# Substitutions in a minibinder against a CadC family regulator

The target is a CadC family transcriptional regulator from Kluyvera.

Target sequence: MDNNIKLLGYRIDNRLYYSVENKTLISLDGSEKSIPLRTTKARLLEYLLLKSGSKIITDQELLINIWDKYGLSSSSQRLWLVMRELKVILGGFNVSDDLFMRVENNGYLVDVAFVREVVEFTRKVKTGDR

Starting binder: QREERVRIAEDLLFFVRRLAAIVEREMERAMEEMRRSGSEEAERVLEFLSELEEILDSVEESLQRYLRSQ

Co-folded model of the target and the binder:
Amino acid sequence: MDNNIKLLGYRIDNRLYYSVENKTLISLDGSEKSIPLRTTKARLLEYLLLKSGSKIITDQELLINIWDKYGLSSSSQRLWLVMRELKVILGGFNVSDDLFMRVENNGYLVDVAFVREVVEFTRKVKTGDR
Amino acid sequence: QREERVRIAEDLLFFVRRLAAIVEREMERAMEEMRRSGSEEAERVLEFLSELEEILDSVEESLQRYLRSQ
């Protein structure tokens, strides 16, 4: 049975909006600043935001879900660089460095206080759903 | 023919993966230089290589998607 809710994107630190469909960061401060993300960087951002909460997201989990599942080569160095690049981009929108906190020798925590899902409610009519 | 396009895509996929491996090796070297010197040039090299690897990732996924559709 399908849900009547569609995820459109995320409001982050009340500073920016990320559009999942367009894979684009858009400033909420009235400027026209926007930054599109390439597939791997967008995938990493979306995974972290989806898993926001108190649970640590391990480095291994990220390597598997961002690269390995797509048949791409992964490495801890690559993860570190893409995370660093994401933090720089988000900092350009004045997002707090505390959004993604490094947990030494383990992974990352995503502070849910900074993340709000933006959803669309739709009325779905399905006949004979199986 | 369809078989020829598949052969070409498979050959390109191998080549792209080899390029990605070279980029990864260069990133390791650049990270070591960054740790040793902290130079702006080492940081610029890392940014360049990271951009290249994202492009190569996109090409690799496109080729894989094409091959799956055959």

All structures and outcomes here are computed rather than measured.

## E28D/E51D/E60G

Binder Glu28 rests on target Gln77, Glu51 pairs with target Arg38, and Glu60 lies against target Leu72. What happens when all three are shortened?

Predicted affinity is lower, so the starting binder remains the parent sequence. No reliable bound model emerges, leaving the cause unclear.

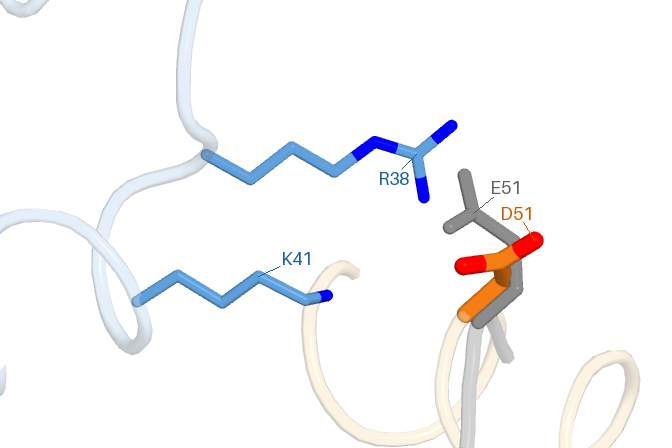
E51D near target Arg38 and Lys41, with the old side chain gray, the new one orange and target residues blue. Throughout, dashed lines are the polar contacts of just the one model drawn; only those that persist from model to model count as bonds in the text.

## E47S

Binder Glu47 has no consistent target contact. Does serine make a difference?

The substitution is predicted to be tolerated, but is not kept. Ser47 only grazes target Glu85, probably too lightly to matter.

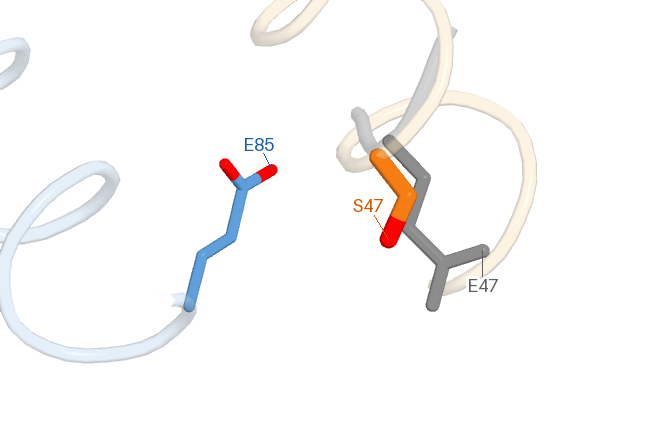
E47S beside target Glu85.

## S58E/R65T

Binder Ser58 brushes target Thr39, while Arg65 has no regular partner. How do glutamate and threonine compare?

Predicted affinity is much higher, and both enter the parent sequence. Glu58 forms a salt bridge with target Arg38 and hydrogen-bonds to the side chain and backbone of target Thr39. Thr65 stays unengaged, so Glu58 is the likelier contributor, though it is not tested alone.

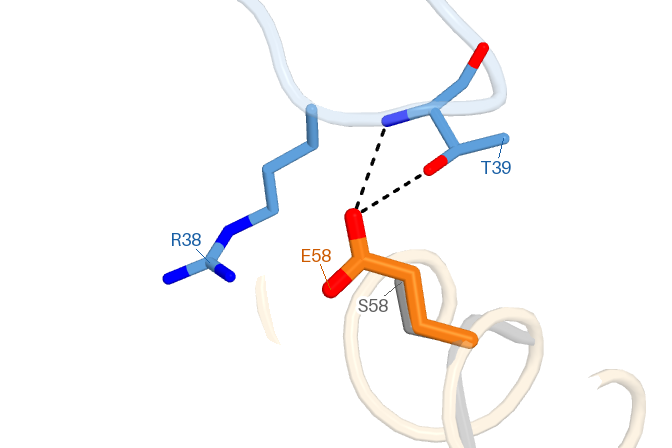
S58E with target Arg38 and Thr39.

## E53W

Binder Glu53 lies against target Arg78 in a salt bridge. What does tryptophan do here?

Predicted affinity is about the same, and the parent sequence keeps Glu53. Trp53 still packs against target Arg78, so its broad ring may offset the lost charge pairing.

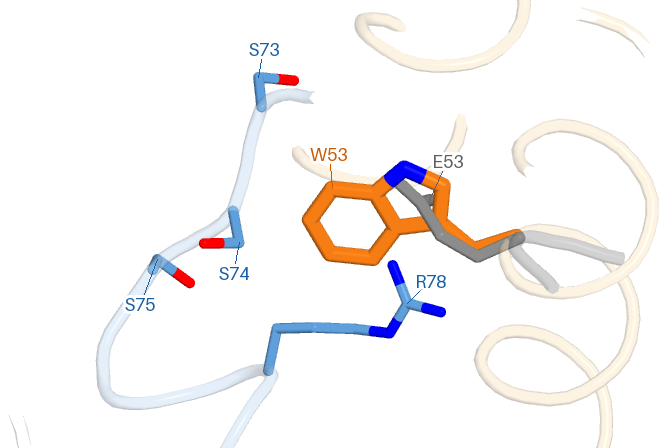
E53W near target Ser73, Ser74, Ser75 and Arg78.

## S50V

Binder Ser50 touches target Leu81 and hydrogen-bonds to target Glu85. How does nonpolar valine fare?

This design is a better predicted binder and becomes the parent sequence. Val50 packs against both residues, suggesting that nonpolar contact here is worth more than the hydrogen bond.

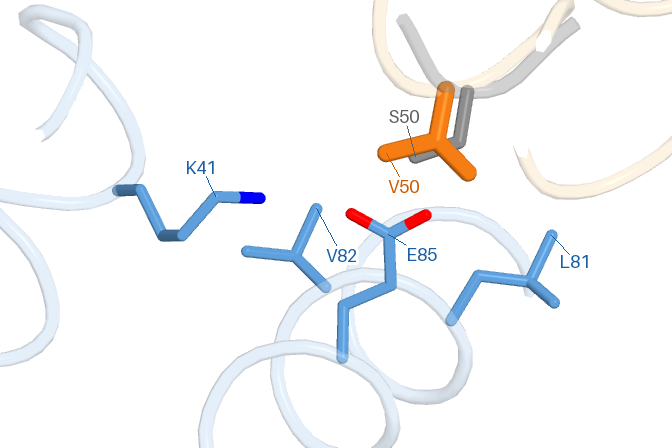
S50V among target Lys41, Leu81, Val82 and Glu85.

## E24F/E28D

Binder Glu24 hydrogen-bonds to target Ser75 and Gln77, and Glu28 just reaches the latter. What follows from phenylalanine and aspartate?

The pair is predicted to be damaging and is dropped. Phe24 rests on target Ser75 without the hydrogen bonds, while Asp28 stays marginal. Losing those polar contacts may be the cost.

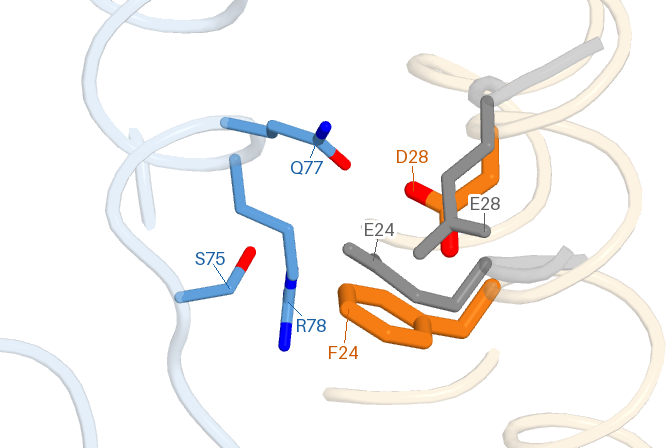
E24F/E28D near target Ser75, Gln77 and Arg78.

## E28R/V50L

Binder Glu28 skims target Gln77, and Val50 sits against target Leu81 and Glu85. What if they become arginine and leucine?

A weaker binder is expected, so the parent sequence stands. Arg28 remains peripheral, while Leu50 additionally reaches target Val82. Leucine may fit less comfortably than valine, but the charge reversal at position 28 could also be responsible.

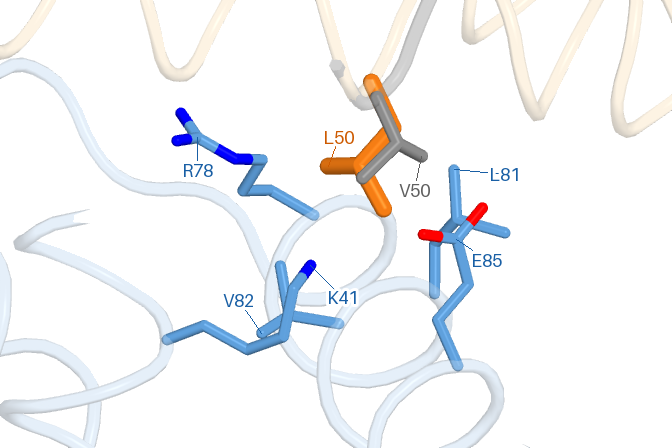
V50L among target Lys41, Arg78, Leu81, Val82 and Glu85.

## E54D

Binder Glu54 packs against target Arg38 and Lys41, pairing with the lysine close to target Glu85. Does a shorter acid behave differently?

Predicted affinity is lower, and Glu54 stays. Asp54 forms salt bridges with target Lys41 and Arg78 but no longer packs against the lysine. Glutamate's extra methylene therefore seems to supply something that charge alone does not.

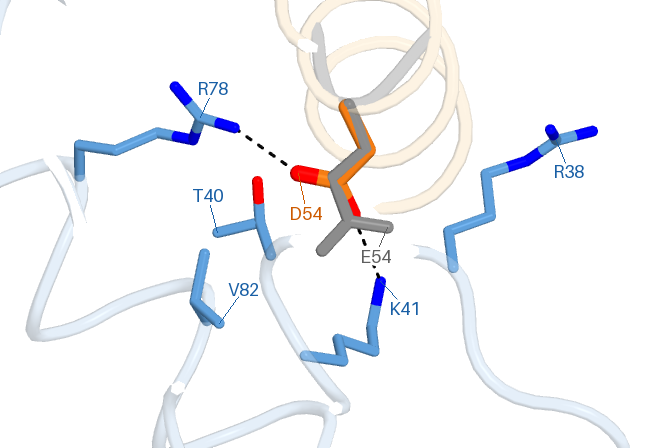
E54D with target Arg38, Thr40, Lys41 and Arg78.

## E24D/Q64V

Binder Glu24 hydrogen-bonds to target Ser75 and Gln77, and Gln64 to the backbone of target Gly71. How do aspartate and valine perform?

Together they are predicted to be advantageous and join the parent sequence. Asp24 makes a salt bridge with target Arg78 and a backbone hydrogen bond to target Gln77. Val64 makes only faint contact, but binder Arg17 now bonds to the target Gly71 backbone. These polar contacts may explain the gain, though neither substitution is isolated.

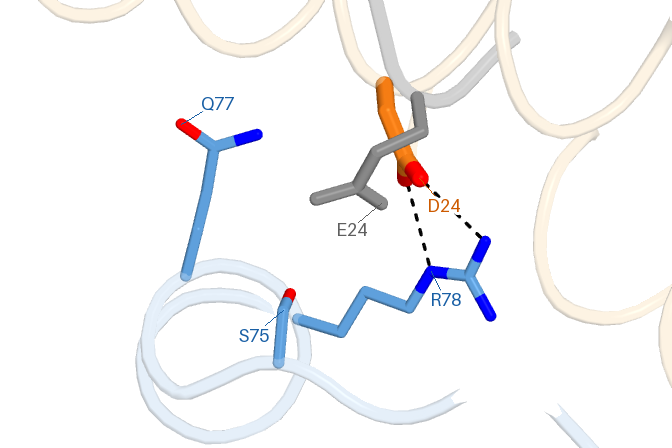
E24D beside target Ser75, Gln77 and Arg78.

## Q1S/E53W/E54D

Binder Gln1 has no steady partner, Glu53 pairs with target Arg78, and Glu54 lies against target Arg38, Thr40 and Lys41. What comes of replacing all three?

The design is a much poorer predicted binder and is discarded. Ser1 stays free, and Trp53 touches target Trp67, Arg78 and Val82 without a salt bridge. Asp54 still pairs with target Lys41 but loses its packing. Disturbing both neighboring glutamates may compound the cost.

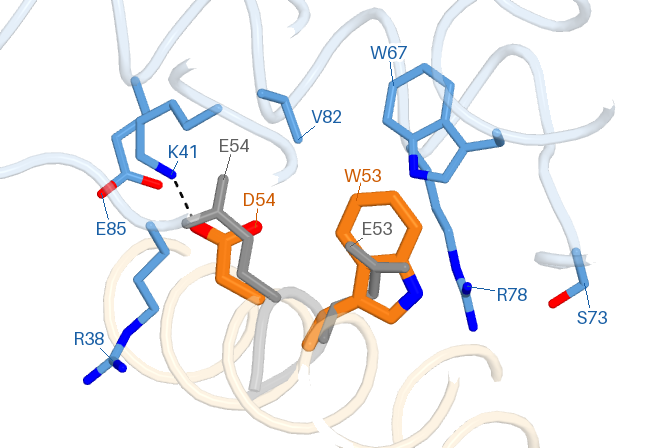
E53W/E54D near target Arg38, Lys41, Trp67, Arg78 and Val82.

## E26A/E53W

Binder Glu26 makes no lasting target contact, whereas Glu53 bridges to target Arg78. What is the effect of alanine and tryptophan?

Predicted affinity is lower, and neither is retained. Ala26 makes no contact, and Trp53 meets target Trp67, Arg78 and Val82, while binder Asp24 loses its bond to target Gln77. Tryptophan, tolerated in an earlier parent sequence, may suit this one less, or Ala26 may act indirectly.

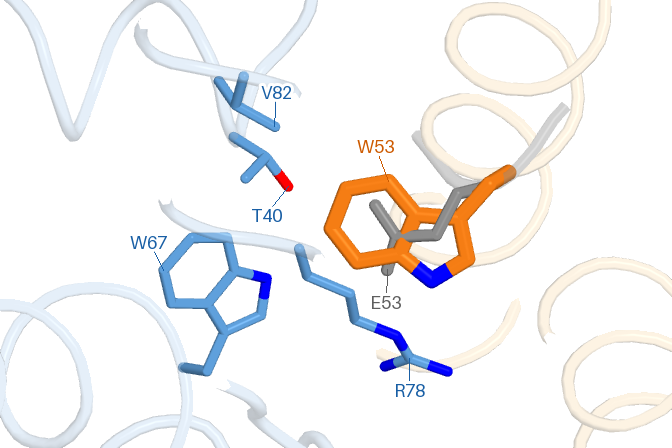
E53W among target Thr40, Trp67, Arg78 and Val82.

## I55E

Binder Ile55 leans on target Arg38. How does an acid fare in its place?

This design is expected to be a weaker binder, so Ile55 remains. Glu55 gains a salt bridge to target Arg38, but binder Glu51 stops packing there. With binder Glu51 and Glu58 already nearby, another acid may crowd negative charge around the arginine.

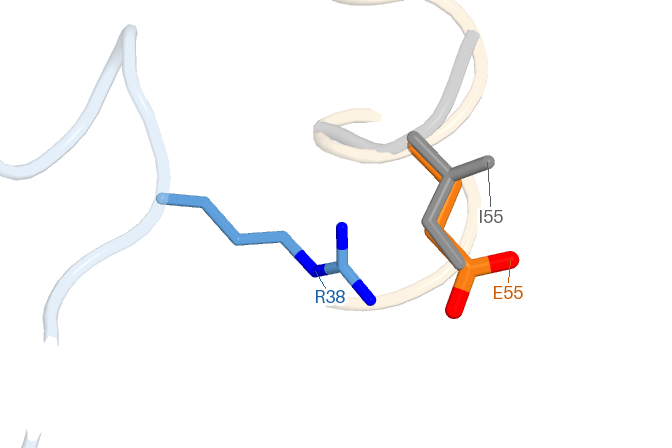
I55E beside target Arg38.

## E53D/D57L

Binder Glu53 and Asp57 both pair with target Arg78, and Asp57 also hydrogen-bonds to target Thr40 and Trp67. What do aspartate and leucine bring?

The combination is predicted to be damaging and is set aside. Asp53 keeps the salt bridge but loses its packing. Leu57 touches target Leu72 and Arg78, which probably cannot replace the lost polar network.

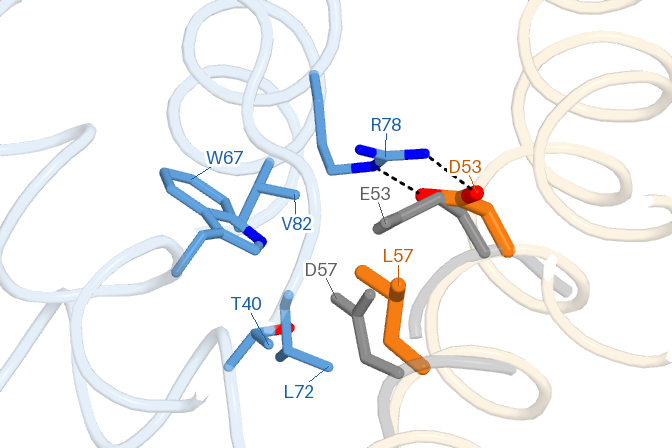
E53D/D57L with target Thr40, Trp67, Leu72 and Arg78.

## M31L/E40P/E54D

Binder Met31 rests on target Gln77 and Leu81, Glu40 has no regular contact, and Glu54 meets target Arg38, Thr40 and Lys41. How do leucine, proline and aspartate compare?

Predicted affinity is far lower, leaving the parent sequence unchanged. Leu31 loses target Leu81, and Asp54 stops packing against target Thr40 and Lys41. Pro40 remains unengaged but could disturb the binder's second helix, so all three may contribute.

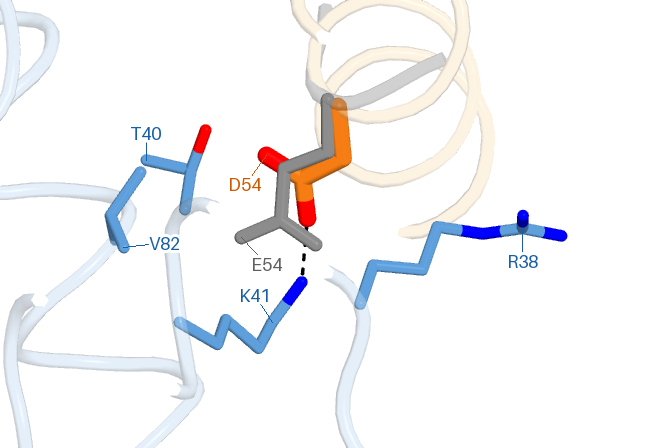
E54D near target Arg38, Thr40, Lys41 and Val82.

## M27Q/E47S/E60A

Binder Met27 touches target Leu81, Glu47 now sits against the like-charged target Glu85, and Glu60 rests on target Leu72. What happens with glutamine, serine and alanine?

A stronger binder is expected, and all three are carried forward. Gln27 keeps the leucine contact and hydrogen-bonds to target Gln77, Ser47 hydrogen-bonds to target Glu85, and Ala60 scarcely reaches target Leu72. Added bonds and reduced repulsion plausibly help, although E47S alone is neutral in the starting binder.

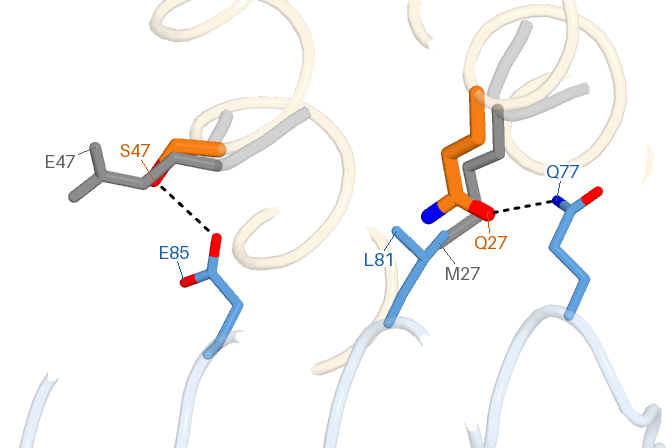
M27Q/E47S with target Gln77, Leu81 and Glu85.

## A20G/E53W/E54D

Binder Ala20 grazes target Arg78, Glu53 pairs with it, and Glu54 engages target Arg38, Thr40 and Lys41. What results from glycine, tryptophan and aspartate?

The result is a far poorer predicted binder and is not adopted. Trp53 trades the salt bridge for wider packing, Asp54 retains only its pairing with target Lys41, and binder Asp24 and Gln27 lose their bonds to target Gln77. These losses probably add up, and Gly20 may also loosen its helix.

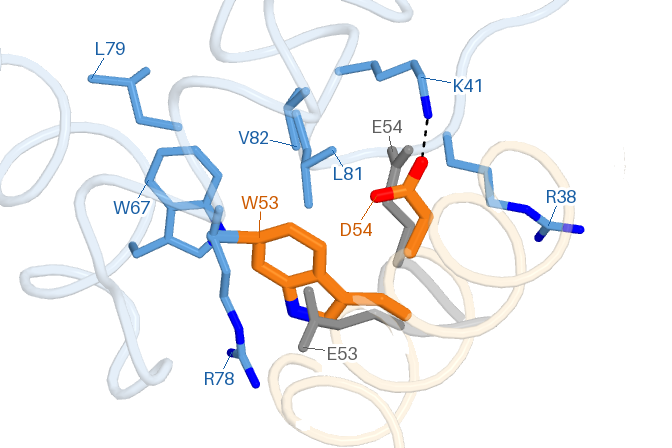
E53W/E54D among target Arg38, Lys41, Trp67, Arg78 and Val82.

## What the target wants from a binder

The best design carries E24D/M27Q/E47S/S50V/S58E/E60A/Q64V/R65T. Its interface is confidently modelled, and its predicted affinity is much higher than that of the starting binder.

Final binder: QREERVRIAEDLLFFVRRLAAIVDREQERAMEEMRRSGSEEAERVLSFLVELEEILDEVAESLVTYLRSQ

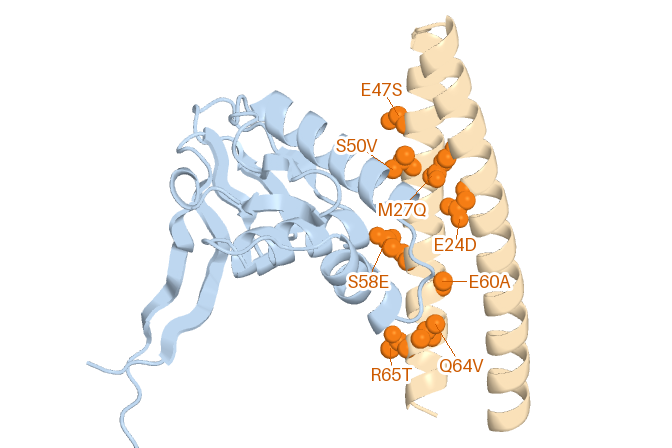
The final complex, with the target pale blue, the binder pale orange and substituted side chains as orange spheres.

The predictions favor binder acids matched to the target's basic residues: Glu51 and Glu58 to target Arg38, Glu54 to target Lys41, and Asp24, Glu53 and Asp57 to target Arg78. Binder Glu43 and Glu61 pair with target Arg84 and Arg43, respectively, but are never varied.

Around target Leu81, the favored binder offers compact, nonpolar Val50 alongside Met31 and Leu46. At the edges, its uncharged Gln27 and Ser47 hydrogen-bond to target Gln77 and Glu85.

The predictions argue against shortening binder Glu54, especially alongside Trp53, and against replacing Ile55 with another acid. Less certainly, since they appear only in combinations, they also disfavor phenylalanine at binder position 24, leucine at 50 or 57, and glycine or proline within the helices.